Interviewer: What is the target, and where does the binder sit?

Designer: It is a kinase from Actinomycetes. A 65-residue minibinder lays its second and third helices across a patch of target helices and loops. All structures and effects on binding here are a model's predictions, presumably reasonable but not measured.

Interviewer: The target sequence is: MLIAMAGLPGAGKSTLAEVVGARRKITVLSVDQIETAILKAGISAGQPIGLAAYLVAETLAESVLMHGRDIIIDAVNAVDPAREQWVNLAERTGSGVRFIEIVCSDREEHKSRLVERAAKRAQSGAIARNAVEHNLDEYSPWSGSSGAVARITLDSAGSLGVNVERAIAFLDA

The starting binder is: LNEGMTLEDLIAEVPDDMSDEERSEFDAIVAYHRATTDPGRLRLIRAFMRRYFRRARRESRARRQ

Structure prediction before any mutation:
């Protein structure tokens, strides 16, 4: 089964994905970690490293799925073309696919997490841009083939423990 | 297979005051689009082009203020 996270940066996707992955012994592929590694290799922000990170994640996930194993993709998946990437991968490998969407209804906490994330990326030599406004206005409604896929929406302003149990129950259903 | 927009239409929407870094990133993605025929892949590439485009327009407005 391909399990794809979705949600704006700072919404709590990675925290939930890592706990669920640890509980279920499922590898988590993080687009953010792939992007950070590319930047650390000295590949400049003048290259499409975001797209590259999504393509690297797809290539690695295909290998895992072709061996009949589960995978969690930790990515923003803000728009249908990005979400459809995982639907198409699951279809191509004969795998099931499910989305776990994370939102953060606490706007001040979400903004604080984004500021902290941006500061950490600047320290690593990544692109020094304020991503808060850019990320908050790039999340589109779900439609098309990705909108037809089983999805749970969890709020990171709520209990992490409750969200973890709901995610596990959703994956076992 | 963007139903209403060609690659040339997308390129025409780019601000004329892009930084060298922004231009380089956009040119690399355009080259990938030109080399790609798979419809699903093209939709993904175009999504990243629009993201870079929005960023470039915000940076352009910021430079003019």

What happens with asparagine in place of the binder's Glu22?

Designer: Glu22, on helix 2, has no steady target contact. Predicted affinity is about the same as for the reference, meaning the best design so far, here the start. Asparagine finds no steady partner either, and the swap is not kept.

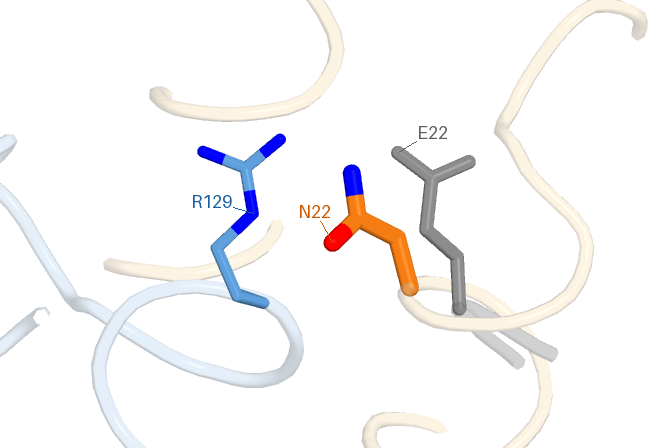
Asparagine (orange) in place of Glu22 (gray), with the target's Arg129 (blue). Only one of the repeated predictions is pictured each time, with dashes for its possible hydrogen bonds; the text goes by what most predictions agree on, which may be fewer bonds.

Interviewer: And glutamine in place of Phe48?

Designer: Phe48, on helix 3, rests against the target's Gly50, Leu51 and Tyr54. This mutant is a poorer predicted binder, with no reliable placement on the target. A polar amide probably suits that nonpolar patch badly.

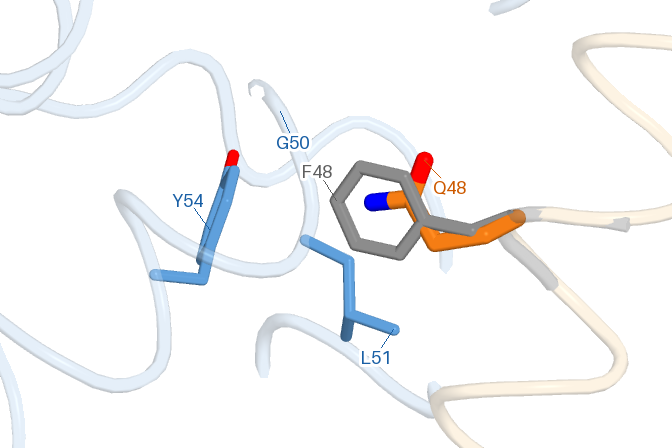
Glutamine in place of Phe48, with target Gly50, Leu51 and Tyr54.

Interviewer: What about methionine in place of Phe48?

Designer: It replaces the same ring on the same patch, and predicted affinity is lower. Methionine reaches only the target's Leu51, suggesting that the ring's breadth matters as well as its greasiness.

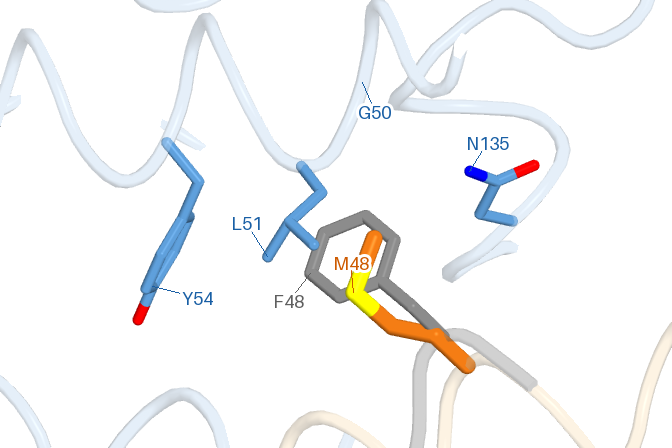
Methionine in place of Phe48, with target Gly50, Leu51, Tyr54 and Asn135.

Interviewer: Take leucine in place of Ser24 with histidine in place of Tyr32.

Designer: Both lie on helix 2. Ser24 hydrogen-bonds to the backbone of target Gly46, and Tyr32 covers target Leu51 and Leu55. Predicted affinity is lower, and the binder's placement is uncertain. Leucine lacks serine's hydroxyl and histidine offers less nonpolar surface, so either could be responsible.

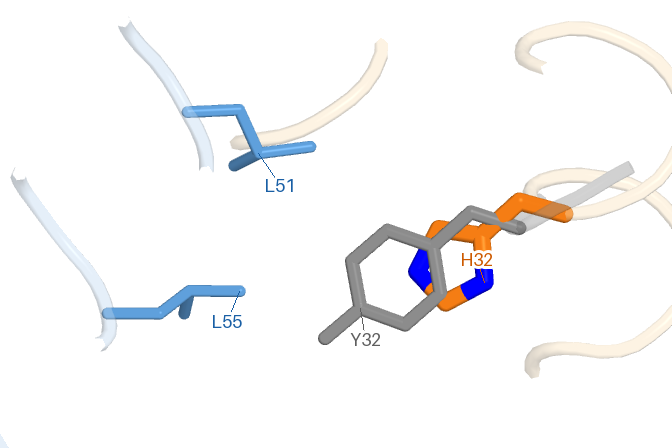
Histidine in place of Tyr32, with target Leu51 and Leu55.

Interviewer: How does lysine in place of Arg54 fare?

Designer: Arg54, on helix 3, only grazes the target's Asp137 and Glu138. Predicted affinity hardly moves. Lysine keeps the positive charge and brushes Glu138, so little seems to be at stake.

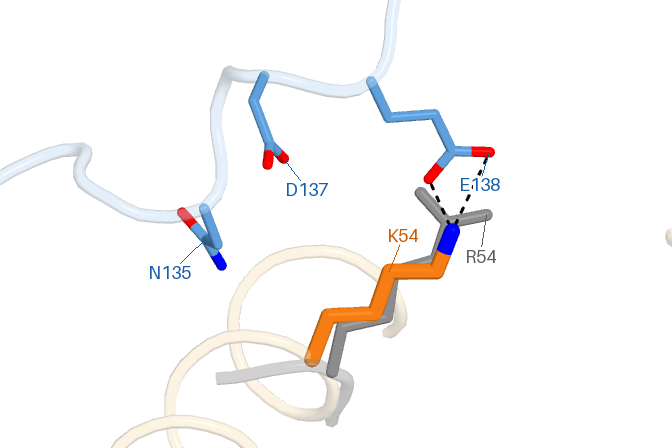
Lysine in place of Arg54, with target Asn135, Asp137 and Glu138.

Interviewer: And tyrosine in place of Arg41, plus histidine in place of Arg55?

Designer: On helix 3, Arg41 lies against target Leu55 and forms a salt bridge with target Glu58. Arg55 touches the target's His134 and similarly charged Arg129. The mutant is a far poorer predicted binder, with no dependable pose. Losing the salt bridge is a plausible cause, though the swaps cannot be separated.

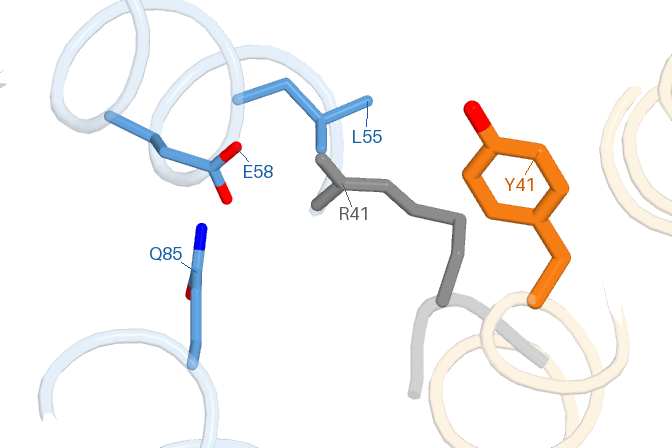
Tyrosine in place of Arg41, laid onto the earlier design's pose, with target Leu55, Glu58 and Gln85.

Interviewer: What does alanine in place of Arg55 do alone?

Designer: It removes that long side chain beside target Arg129 and His134. Predicted affinity stays level. Alanine touches target Val132 instead, and relief from charge repulsion may offset the lost packing.

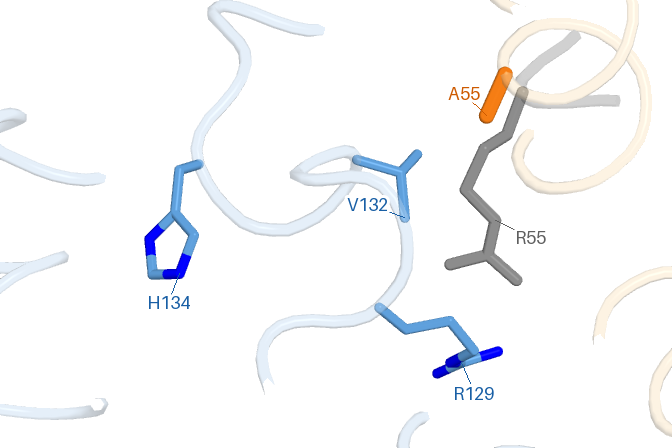
Alanine in place of Arg55, with target Arg129, Val132 and His134.

Interviewer: Consider lysine in place of Arg51 with valine in place of Tyr52.

Designer: On helix 3, Arg51 forms a salt bridge with target Glu138, and Tyr52 leans on target Pro48. Predicted affinity is far higher, and this mutant becomes the reference. Lysine only skims Glu138, and valine has no steady contact. The binder's Ser24 gains packing against target Gly46, while its Ile29 leaves target Leu51. These contacts do not explain the gain, and neither swap can be credited alone.

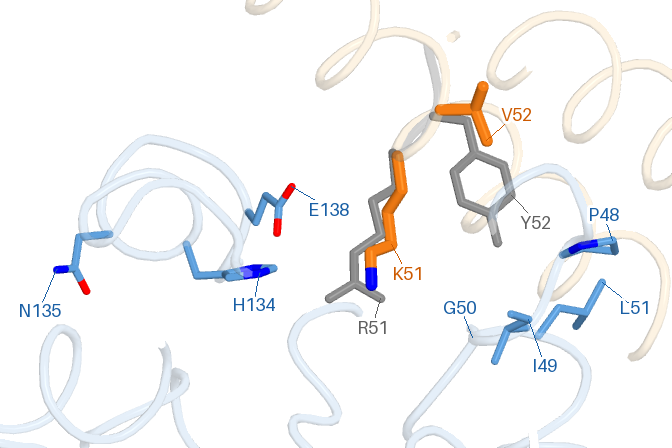
Lysine in place of Arg51 and valine in place of Tyr52, with target residues including Pro48 and Glu138.

Interviewer: What about arginine in place of Gln65?

Designer: Gln65 ends the binder's chain and has no steady target contact. Predicted affinity is essentially unchanged. Arginine also stays free, and although binder Arg54 and Arg58 gain salt bridges to target Glu138 and Asp137, the reference stands.

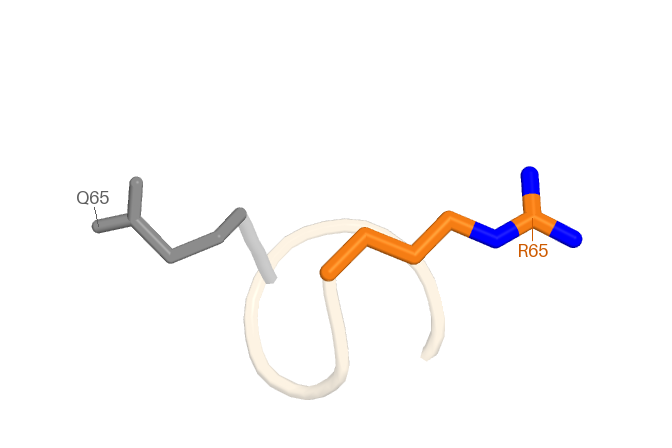
Arginine in place of Gln65, with no target residue close enough to draw.

Interviewer: And aspartate in place of both Arg43 and Arg55?

Designer: Arg43, on helix 3, touches target Pro81 and pairs with target Glu84, while Arg55 lies against target Arg129. Predicted affinity is far lower. The binder's Asp43 now sits near Glu84, and its Asp55 near target Glu138. Repulsion between acids at either site is a likely cause.

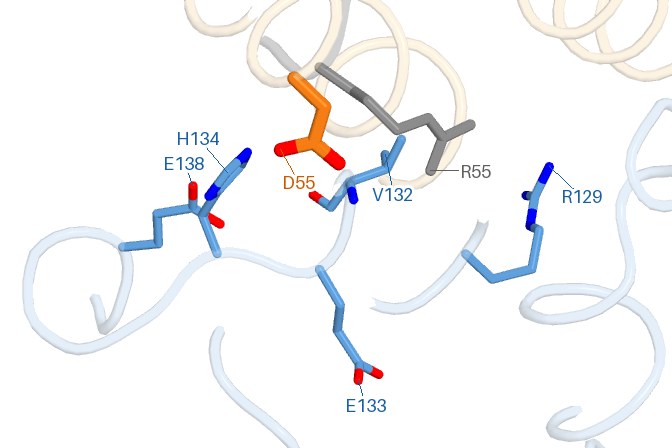
Aspartate in place of Arg55, with target residues including Arg129, His134 and Glu138.

Interviewer: How about aspartate in place of Glu25?

Designer: Glu25, on helix 2, shares a backbone-to-backbone hydrogen bond with target Gly46 and lies along target Gln47 and Pro48. This is a far poorer predicted binder. Aspartate hydrogen-bonds to Gln47 instead, and binder Ser24 and Ala28 lose their hold on that loop. The shorter side chain seems to shift how the helix meets it.

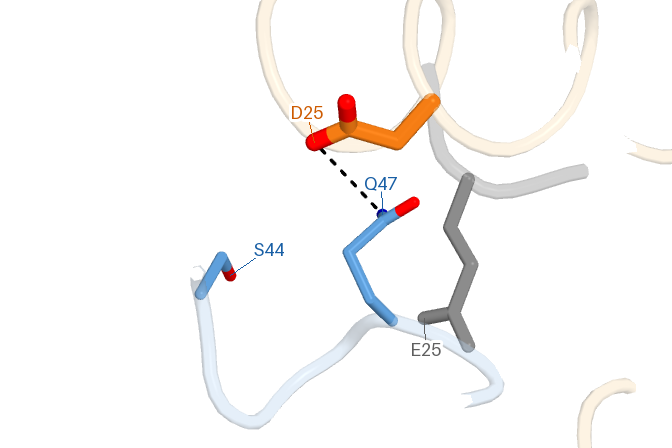
Aspartate in place of Glu25, the old binder laid onto the new pose, with target Ser44 and Gln47.

Interviewer: What does asparagine in place of Glu22 do on the current reference?

Designer: Glu22 still has no steady target contact. Here predicted affinity is higher, and the swap joins the reference. Asparagine hydrogen-bonds to target Arg129. Since the same swap is neutral in the starting design, its benefit probably depends on the changes at binder positions 51 and 52.

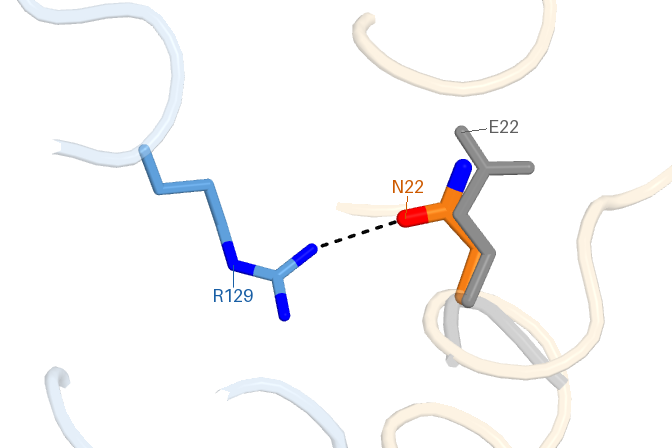
Asparagine in place of Glu22, with target Arg129.

Interviewer: Take glutamate in place of Tyr32 with tyrosine in place of Phe48.

Designer: Tyr32 covers target Leu51 and Leu55, and Phe48 covers target Gly50, Leu51 and Tyr54. Predicted affinity is much lower. The new tyrosine keeps those contacts and hydrogen-bonds to Gly50's backbone, whereas glutamate makes no steady contact. Uncovering the leucines may be the cost, but the added hydroxyl cannot be ruled out.

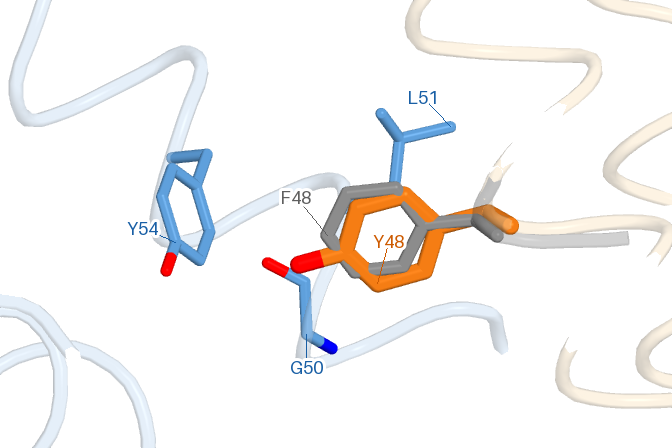
Tyrosine in place of Phe48, with target Gly50, Leu51 and Tyr54.

Interviewer: And arginine in place of Glu25 with valine in place of Phe48?

Designer: Besides holding the loop, Glu25 now forms a salt bridge with target Arg129, and Phe48 sits on its usual patch. The result is a much poorer predicted binder. Arginine keeps the backbone bond and adds one to target Ala45 but loses the bridge, while valine reaches only target Leu51. Both losses may count.

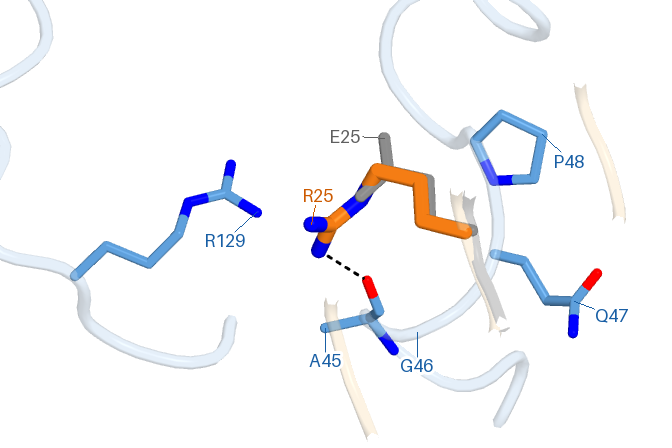
Arginine in place of Glu25, with target Ala45, Gly46, Gln47, Pro48 and Arg129.

Interviewer: What happens with glutamate in place of Arg54?

Designer: In this reference, Arg54 forms a salt bridge with target Glu138. Predicted affinity is about the same. Glutamate puts a like charge near Glu138, but binder Lys51 gains a bridge to target Glu133, which may compensate.

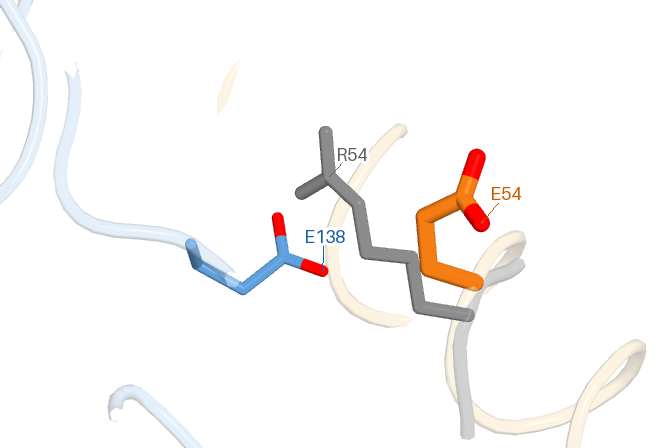
Glutamate in place of Arg54, with target Glu138.

Interviewer: And lysine in place of Ile29?

Designer: Ile29, on helix 2, presses against target Pro48. Predicted affinity is far lower. Lysine touches the target's Pro48 and Leu51, while binder Glu25 slips off target Gln47. A charge is probably costly against such nonpolar neighbours.

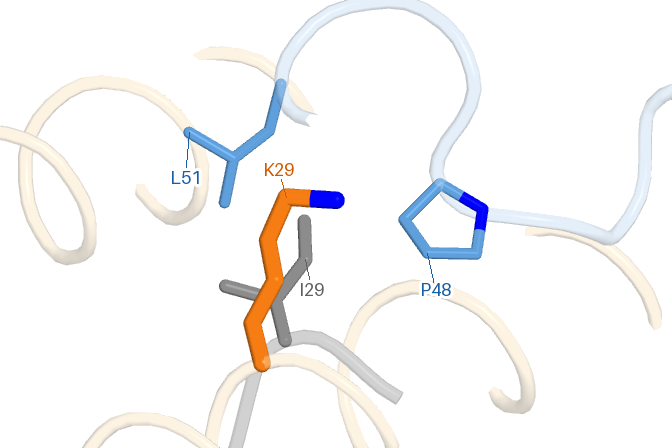
Lysine in place of Ile29, with target Pro48 and Leu51.

Interviewer: What about leucine in place of both Ile29 and Phe53?

Designer: Ile29 touches target Pro48, while Phe53, on helix 3, has no steady target contact. This mutant is a better predicted binder and becomes the reference. Leu29 stays on Pro48, and Leu53 remains off the interface. Binder Glu3 and Glu21 gain contacts with target Pro81 and Ala45, while binder Leu44 and Ala47 lose theirs with target Gln85 and Pro81. A subtle reseating may help, but neither swap is isolated.

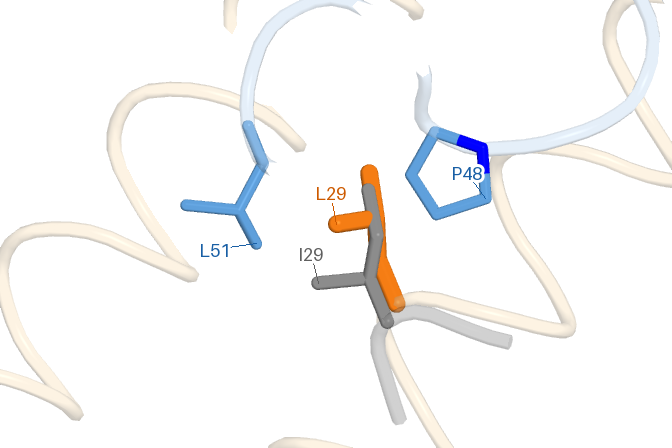
Leucine in place of Ile29, with target Pro48 and Leu51.

Interviewer: How does aspartate in place of Glu21 fare?

Designer: Glu21, on helix 2, rests on target Ala45. Predicted affinity holds steady. Aspartate touches target Gly46 instead, apparently an even trade, and the reference stays.

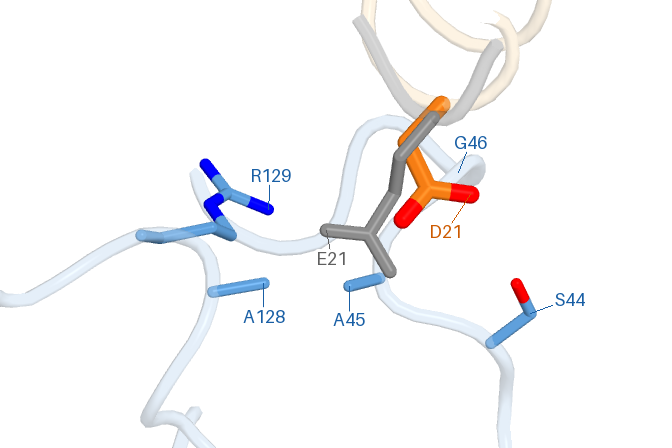
Aspartate in place of Glu21, with target residues including Ala45 and Gly46.

Interviewer: And glutamine in place of Glu59?

Designer: Glu59, on helix 3, pairs with target Arg129 in the starting design but has no steady partner in this reference. Predicted affinity is much the same. Glutamine has no partner either, so the charge seems dispensable here.

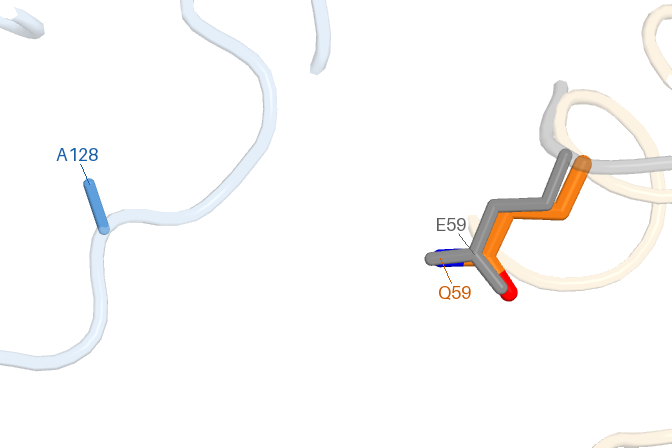
Glutamine in place of Glu59, with target Ala128.

Interviewer: Which design comes out best overall?

Designer: The one carrying Asn22, Leu29, Lys51, Val52 and Leu53. It is a far better predicted binder than the start, with a confidently modelled interface.

Its sequence is: LNEGMTLEDLIAEVPDDMSDENRSEFDALVAYHRATTDPGRLRLIRAFMRKVLRRARRESRARRQ

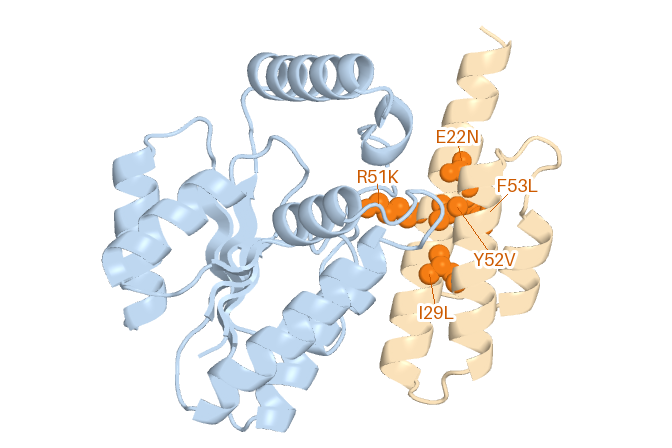
The whole final complex, target pale blue and binder pale orange, with side chains that differ from the start as orange spheres.

Interviewer: So what does this target want from a binder?

Designer: The predictions favor nonpolar cover for the target's Leu51 and its neighbours, supplied by the binder's aromatic Phe48 and Tyr32 alongside Leu44. Against the target loop from Gly46 to Pro48, they favor a small hydrogen-bonding side chain like Ser24, the full length of Glu25 and an aliphatic residue at binder position 29. Binder Arg41 and Arg43 answer target Glu58 and Glu84. The evidence for binder positions 24, 32, 41 and 43 comes only from double swaps, and Leu44 is never varied.

Lys51 with Val52, and Leu29 with Leu53, are favored as pairs. Asn22 helps once the first pair is present, although its hydrogen bond is not among the final design's steady contacts. Binder positions 21, 54, 59 and 65 tolerate the swaps tried.

The predictions argue against trading the binder's Phe48 for a nonaromatic residue, shortening Glu25 or putting lysine at position 29. They also disfavor the combinations that remove Tyr32 or Arg41, or that place acids at positions 43 and 55, close to the target's own acids.